The site on this bacterial MazG-related protein poses a problem of mixed chemistry. A binder must cover a small nonpolar surface, formed by prolines and a loop bearing phenylalanine and leucine, while accommodating the many carboxylates and occasional arginines around it. All structures and binding effects described here are computed, and none has been measured in the laboratory.

Target sequence: MNNTEKAFHWIVEILRKCDVPFQVTGGLAARVYGSERPLADIDIDIPEERFEDILPDVQEHITFGPDRFTDENWDLRLLRLNYEGQQIDICGDNMKIRSARTEKWEDCRTNFLASENHDVYGTLVPVITKEDLIDYKRVLDRPVDREDVAAILGRRGS

Starting binder: QRFKTPEERYEYRKKLFDRNFDYYKEYRDEMSPEQRQRYEKGFERMRSLADPDQREYLAEQKAKQ

Modelled complex:
């Protein structure tokens, strides 16, 4: 079993201690809204200027960054961590994503003001709204994004 | 802790508000109506952080609808 719950509590405690605003997003947020797909990573957005504020607490767990990260889907600032086997991606809030439909890159700014508080592993945390989650997953439109969107839209009265 | 005083914390919260507001103002014409509404609801929820020019801009956008 991965140590997802332990890793989540660990990083959230650090973010709160350092007074860093954050938003839970990605696959973990999708699970909050009804996706059952196995979770590979914990994804959390922070203001891009705040990476240095948490480095002293996470330094021995860093596997990448903080640095610019670009692949075929994302262009963002990334701090990647491994906590006891669980990958955690801390992303800056000023991202670009590639549209699968148009093949153009779109700006994707984290909207911290629209966060919704949800219970995640017994802790009340700010999570991306269901609508914003669906919006960006529809732009990326990877197989896992379609799976998450279908599960989220199919869940009624849960 | 990063902030030593309530004033420093307020200024940081204001900074984040302004950054979201500036992004909204710059890109709102490219946003869907639903996306605009989510931004606008957030600004209204945090109205105490909005300066008079920001409040006026938001009121003007609402009046155009």
């Amino acid at each position: 079993m991965n140590n997802t719950e332990k890793a989540f509590h660990w990083i959230v405690e650090i973010l709160r201690k350092c007074d860093v605003p954050f938003q839970v997003t990605g696959g973990l947020a999708a699970r909050v809204y009804g996706s059952e797909r196995p979770l590979a990573d914990i994804d959390i957005d922070i203001p891009e200027e705040r990476f240095e504020d948490i480095l002293p607490d996470v330094q021995e767990h860093i596997t990448f960054g903080p640095d610019r990260f670009t692949d075929e889907n994302w262009d963002l600032r990334l701090l990647r961590l491994n906590y006891e086997g669980q990958q955690i991606d801390i992303c800056g809030d000023n991202m670009k994503i590639r549209s699968a439909r148009t093949e153009k890159w779109e700006d994707c700014r984290t909207n911290f003001l629209a966060s919704e508080n949800h219970d995640v592993y017994g802790t009340l945390v700010p999570v991306i709204t269901k609508e914003d989650l669906i919006d960006y997953k529809r732009v990326l439109d990877r197989p896992v994004d379609r799976e998450d969107v279908a599960a989220i839209l199919g869940r009624r009265g849960s | 802790q990063r902030f030593k005083t309530p004033e420093e914390r307020y200024e940081y919260r204001k900074k984040l508000f302004d950054r979201n507001f500036d992004y909204y103002k710059e890109y709102r014409d490219e946003m869907s109506p639903e996306q605009r509404q989510r931004y606008e609801k957030g600004f209204e929820r945090m109205r105490s952080l909005a300066d008079p020019d920001q409040r006026e801009y938001l009121a003007e956008q609402k009046a155009k609808q």

The starting design, which is the first lead, engages the site mainly through two helices. On helix 1, binder Y12 and L16 lie against target P21, F17 rests on target L113, and R9 and R19 form salt bridges. Helix 2 also meets L113 and extends to the target's acidic E131, D132 and D135.

## Variant 1: R38→Q

The predicted affinity of the R38→Q variant, set against the starting design, comes out ahead. Binder R38 forms salt bridges with target D132 and D135. The neutral glutamine gives these up but hydrogen-bonds to T129 and stays against E131 and D132, while binder K41 gains a salt bridge with target E116. The new contacts apparently outweigh the lost ones, and this variant becomes the current lead.

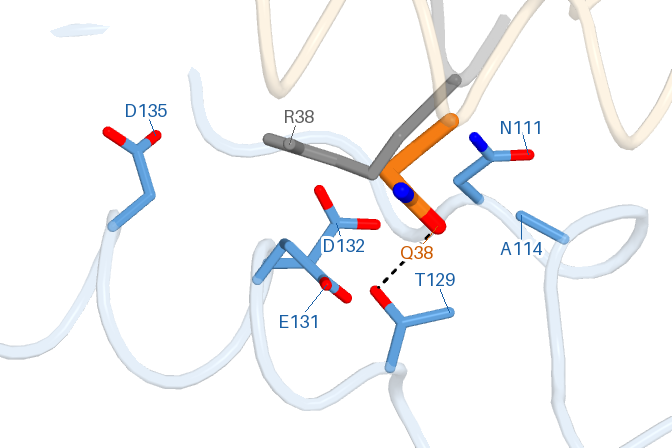
R38→Q near target T129, E131, D132 and D135, with the old side chain in gray, the new one in orange and target residues in blue. These views use one predicted model apiece and draw its polar contacts as dashes; the text follows the consensus of the predictions, so the two can differ.

## Variant 2: F3→I, R9→E, Q38→D, K41→W

The computed binding verdict for F3→I, R9→E, Q38→D and K41→W together is much worsened. The variant cannot be placed reliably on the target. It removes the partners of target D19 and E116 and adds carboxylates facing acidic surfaces, so repulsion is plausible, though no single mutation can be blamed.

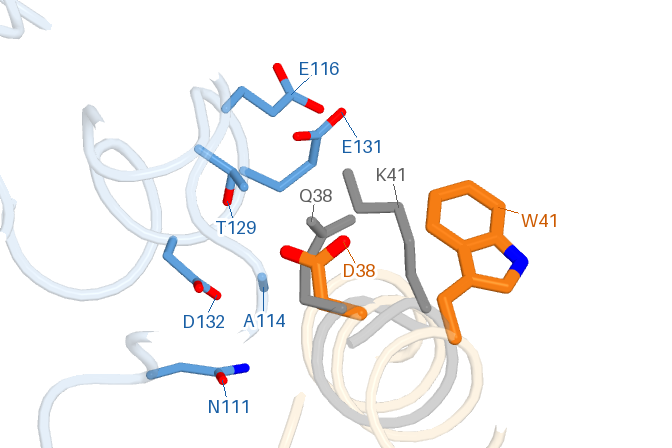
Q38→D and K41→W laid onto the earlier pose, near target E116, T129, E131 and D132.

## Variant 3: F3→W

When F3→W is introduced into the current lead, predicted binding is greatly weakened. Binder F3 sits in a loop against target D19, and with tryptophan no dependable binding arrangement emerges. The larger ring may fit poorly, but this peripheral contact hardly explains so large a loss.

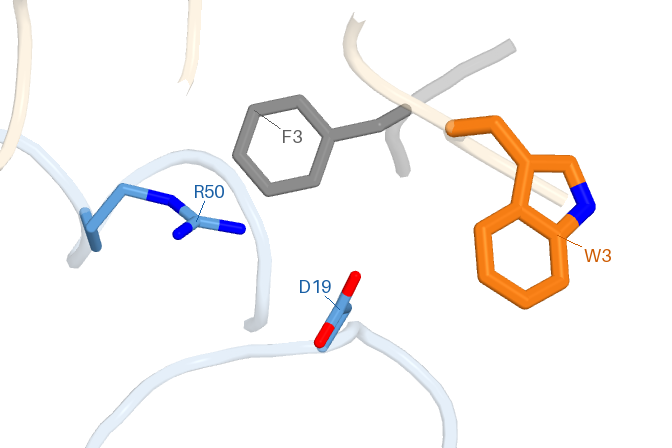
F3→W laid onto the earlier pose, near target D19 and R50.

## Variant 4: Y23→Q

According to the structural model, Y23→Q sharply decreases binding. Binder Y23, on helix 1, lies against target D107 and R109, whereas the variant's position on the target is uncertain. Glutamine probably replaces the ring's broad packing surface poorly in this arrangement.

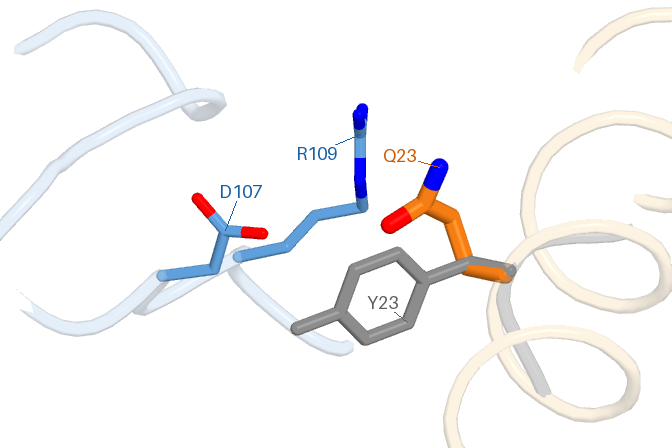
Y23→Q laid onto the earlier pose, near target D107 and R109.

## Variant 5: Y12→W, F43→I

The modelled affinity of the Y12→W, F43→I variant comes out ahead of the current lead. Binder Y12 contacts target P21 and R50 and hydrogen-bonds to E49; the larger tryptophan instead spreads across P47, E49 and R50. Binder I43 only grazes target L113, which F43 covered. Binder L16 now reaches target F112, and N20 trades its hydrogen bond with N111 for bonds to the T110 and F112 backbone. Aromatic rings suit proline surfaces, but the two effects cannot be separated. Both mutations are carried forward.

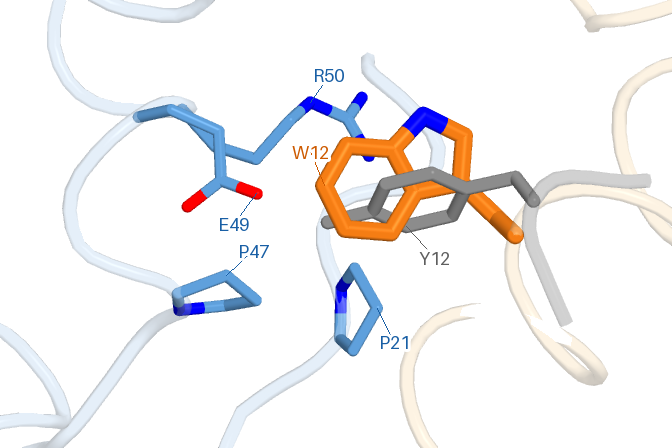
Y12→W beside target P21, P47, E49 and R50.

## Variant 6: F17→S, Y23→A, Y27→M, R45→L

For F17→S, Y23→A, Y27→M and R45→L combined, the predicted verdict on binding is far worse. No credible complex results. The set removes binder F17's cover over target L113, the tyrosine hydrogen bonds to target D107, and R45's bonds to the L113 and S115 backbone. Any of these losses could contribute.

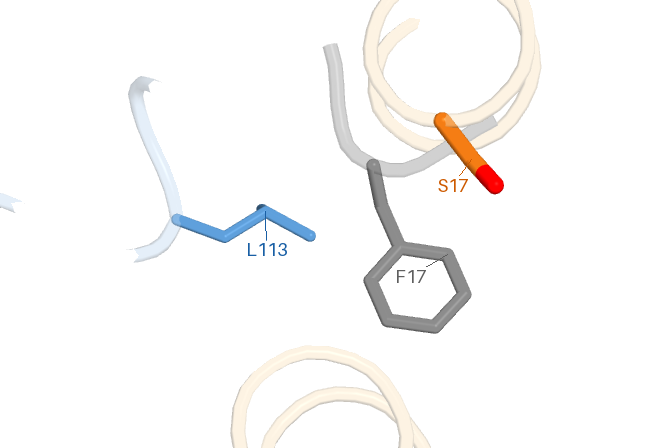
F17→S laid onto the earlier pose, next to target L113.

## Variant 7: Q35→R

When Q35→R enters the current lead, computed binding is greatly weakened. Binder Q35, on helix 2, only brushes target D132 and D135, and arginine forms a salt bridge with D135. Binder R13 also pairs with target D19, but R45 and M46 both lose contact with target L113. The added charge pairs may come at the expense of helix 2's seating on that loop.

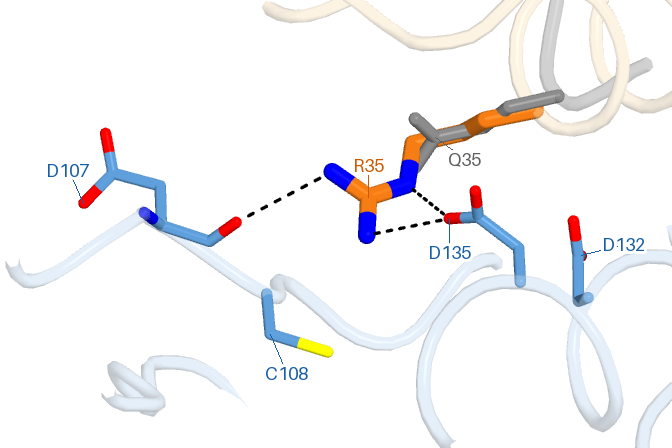
Q35→R near target D107, C108, D132 and D135.

## Variant 8: Y10→F, R13→W, Q35→R, R47→K

In the structural model, Y10→F, R13→W, Q35→R and R47→K together increase binding. The binder shifts on the target, and R35 now pairs with target D132. Binder W12 gains target P21, N20 exchanges its T110 bond for a backbone hydrogen bond with N111, and R19 moves away from the like-charged target R109. Positions 10, 13 and 47 make no persistent target contact before or after. Since Q35→R alone fares badly, one or more of them presumably acts indirectly. All four mutations join the current lead.

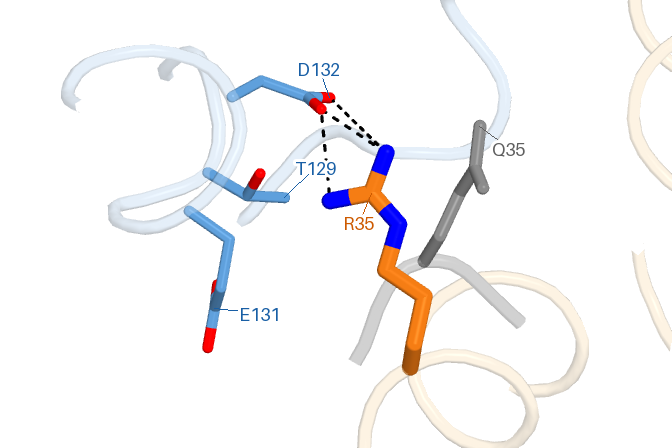
Q35→R near target T129, E131 and D132, with the old binder laid onto the new pose.

## Variant 9: Y23→M, Q38→R

The expected affinity of the Y23→M, Q38→R variant falls far behind the current lead, and its placement is unresolved. In the lead, binder Y23 only skims target N111, while Q38 hydrogen-bonds to target E116 and E131. Losing those bonds may matter, but the contacts do not establish a cause.

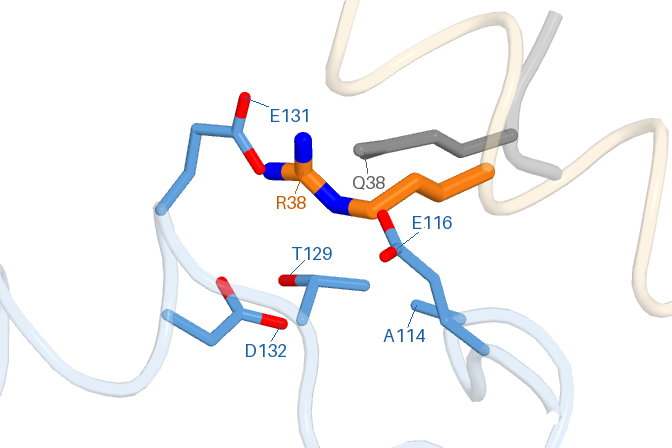
Q38→R laid onto the earlier pose, near target E116, T129, E131 and D132.

## Variant 10: R9→E, R45→A

The modelled binding verdict for R9→E with R45→A is strongly worsened. Binder R9 loses its salt bridge to target D19, position 45 loses its hydrogen bond to the target F112 backbone, and neither replacement keeps a stable contact. The binder shifts, taking W12 off target P47 and E49. Reversing a charge beside D19 is a plausible cause, though it is not tested alone.

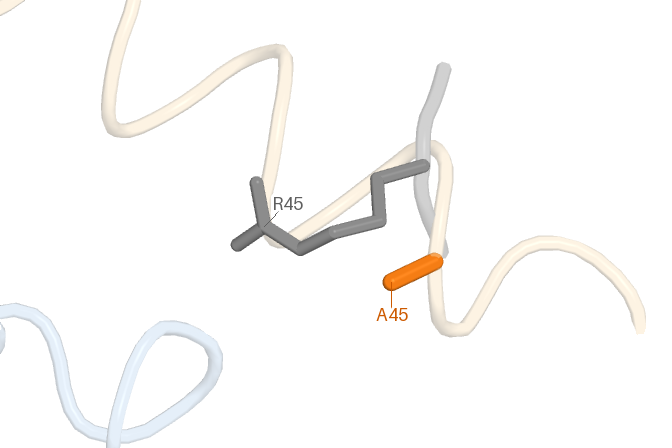
R45→A with the old binder laid onto the new pose, where no target residue is close enough to be drawn.

## Variant 11: A50→L

When A50→L is introduced, predicted binding is left essentially unchanged. Neither side chain at this helix 2 position makes lasting contact with the target, so the added nonpolar surface has no evident partner. Binder W13 gains target P21 and R45 loses its F112 bond, with little net effect. The mutation is not kept.

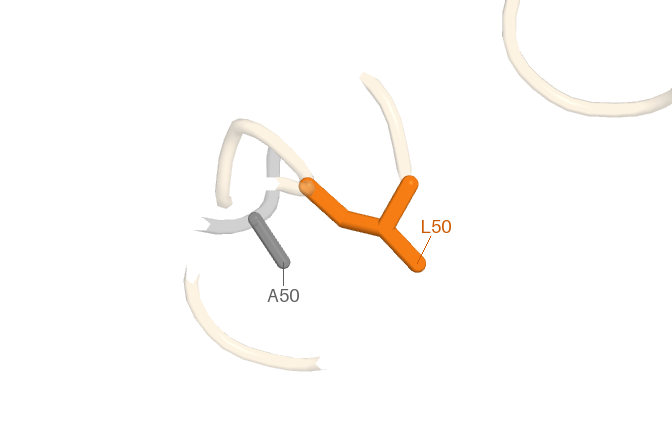
A50→L, with no target residue near enough to be drawn.

## Variant 12: N20→I, R35→Y

According to the model, N20→I with R35→Y greatly decreases binding. Binder I20 lies against target F112 and L113 but lacks N20's hydrogen bonds to N111 and F112. Binder Y35 replaces the D132 salt bridge with hydrogen bonds to target N111 and D132 and broad packing, while Q38 loses E116, T129 and E131. The extra packing seems not to compensate for the lost polar interactions.

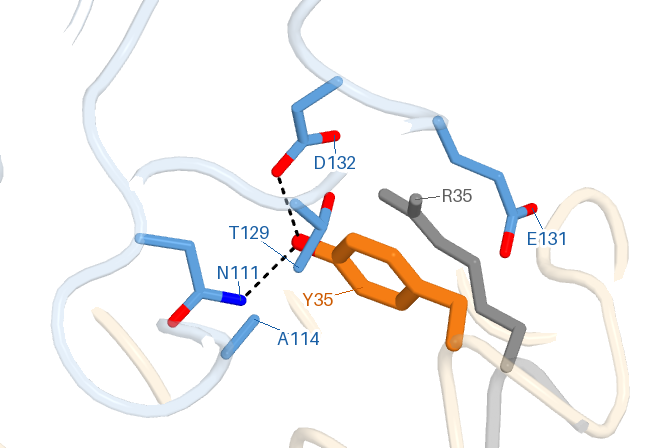
R35→Y among target N111, A114, T129, E131 and D132.

## Variant 13: Y23→M, I43→A

Set against the current lead, the Y23→M, I43→A variant comes out ahead in predicted affinity. The flexible methionine settles against target R109 and N111, where tyrosine made only a glancing contact with N111. Binder A43 still touches target L113, W13 now lies on target D19 and P21, and N20 fits against F112. A smaller residue at 43 may let the binder seat more closely. Y23→M also appears in the much poorer variant 9, so its effect seems to depend on context. Both mutations are carried forward.

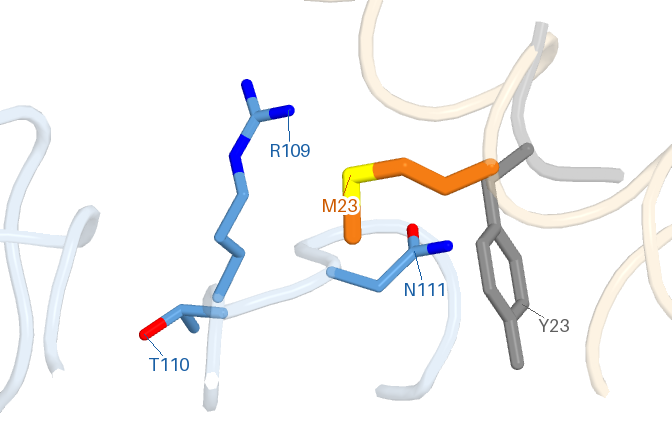
Y23→M beside target R109, T110 and N111.

## Variant 14: F21→V, Q38→R

The computed verdict for F21→V with Q38→R is worsened binding. Binder V21, on helix 1, still contacts target L113, though with a smaller side chain. Binder R38 replaces glutamine's hydrogen bond to target E116 with salt bridges to E116 and E131. These contacts look favorable and do not explain the decline.

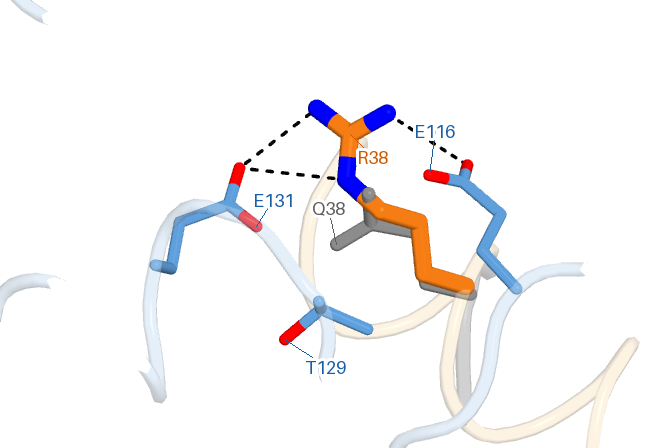
Q38→R beside target E116, T129 and E131.

## Variant 15: F21→V

When F21→V is introduced alone, modelled binding stays about the same. Valine scarcely reaches target L113, which suggests that the phenylalanine's contact is dispensable here. This mutation by itself therefore does not account for variant 14. The current lead keeps F21.

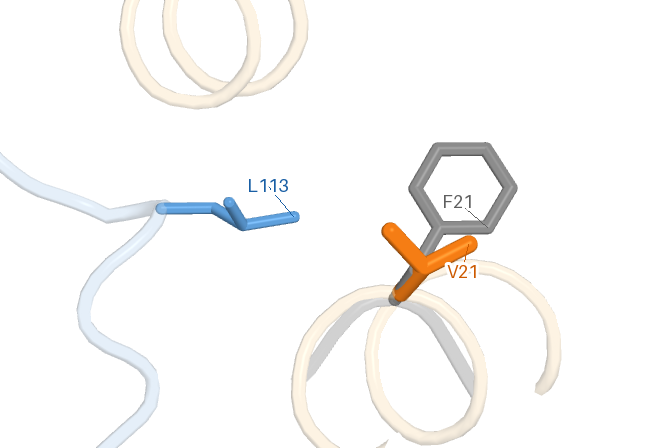
F21→V next to target L113.

## Variant 16: R9→I, N20→D, M23→L, Q38→M

The model predicts that R9→I, N20→D, M23→L and Q38→M together severely decrease binding. It finds no well-defined complex. The set removes the salt bridge to target D19 and the hydrogen bond to E116, and alters the packing on R109 and N111. Aspartate at binder position 20 also lacks asparagine's side-chain hydrogen-bond donor. The individual effects remain unresolved.

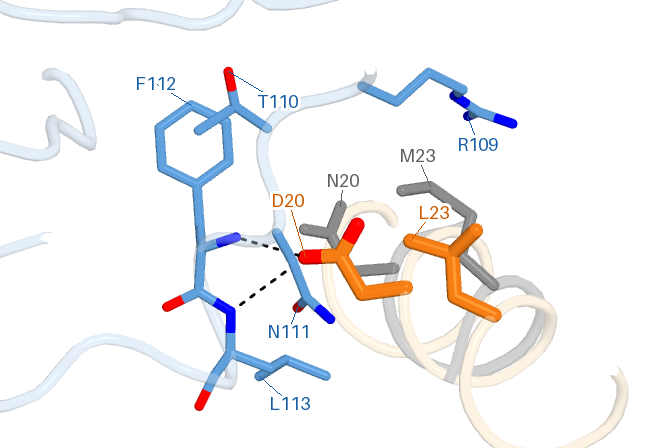
N20→D and M23→L laid onto the earlier pose, along target R109 to L113.

## Variant 17: F3→Y, F21→A, Y39→F, A43→E

The predicted affinity of the F3→Y, F21→A, Y39→F, A43→E variant comes out far behind, with no trustworthy placement. Binder F39 lacks the hydroxyl that bonds to target D132, E43 brings a charge toward the nonpolar L113, and A21 offers that leucine less cover. Binder Y3 alters the ring resting on target R50. Several of these changes could contribute.

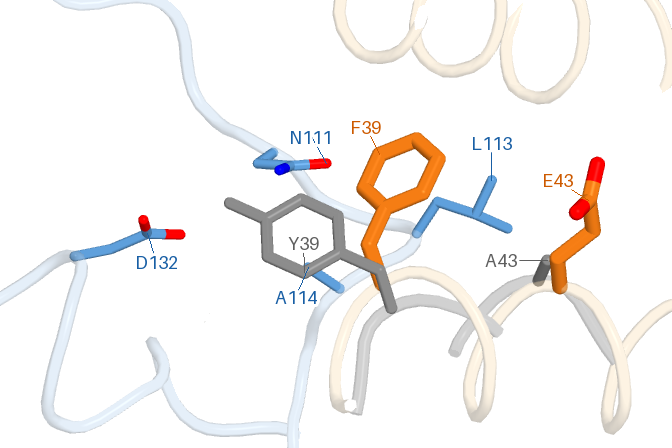
Y39→F and A43→E laid onto the earlier pose, near target N111, L113, A114 and D132.

## Variant 18: K25→L, Q38→R

The computed binding verdict for K25→L with Q38→R is steady. Binder position 25 has no regular target contact with either residue. R38 again forms salt bridges with target E116 and E131 in place of glutamine's hydrogen bond, without evident benefit, perhaps because pairing charges costs them their hydration. Neither mutation is kept.

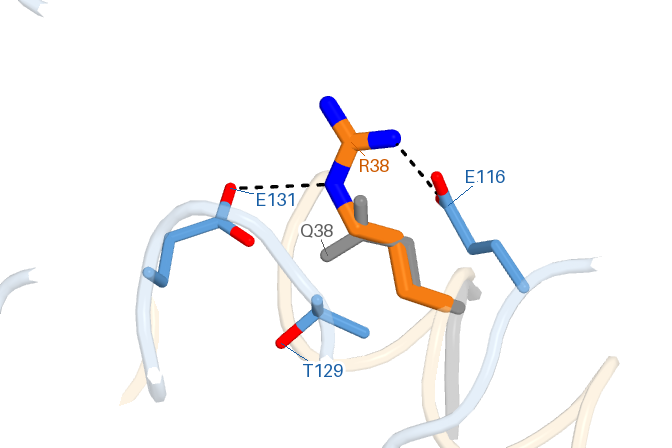
Q38→R near target E116, T129 and E131.

## The final design

Variant 13 is the best design overall, with a confidently modelled interface and far better predicted binding than the start. It carries Y10→F, Y12→W, R13→W, Y23→M, Q35→R, R38→Q, F43→A and R47→K.

Final binder: QRFKTPEERFEWWKKLFDRNFDMYKEYRDEMSPERRQQYEKGAERMKSLADPDQREYLAEQKAKQ

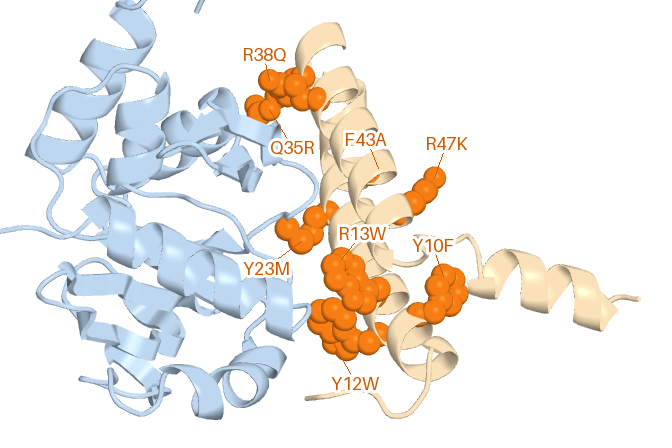
The whole final complex, with the target in pale blue, the binder in pale orange and side chains that differ from the start as orange spheres.

## What the target wants

The predictions favor nonpolar cover at two places. Binder W12, W13 and L16 cover the target surface around P21 and P47. Binder F17, F21, Y39, A43 and M46 surround target L113, where bulk is not needed everywhere: alanine serves at 43, and valine is tolerated at 21. Between these patches, the favored design uses N20 to hydrogen-bond with the target's loop backbone and M23 to lie against R109 and N111.

At the acidic rim, the modelled interface pairs binder R9 with target D19, R19 with E49 and D93, and R35 with D132 and D135, while Y39 hydrogen-bonds to D132. Extra salt bridges do not guarantee better predicted binding. R35 is favored only with its accompanying mutations, and no variant restoring arginine at 38 improves on neutral glutamine.

The predictions argue against F3→W and Y23→Q, each very costly alone in an early lead. On the weaker evidence of combined mutations, they also disfavor acidic residues at binder positions 9, 20, 38 and 43, and giving up the hydrogen bonds of N20 or Y39.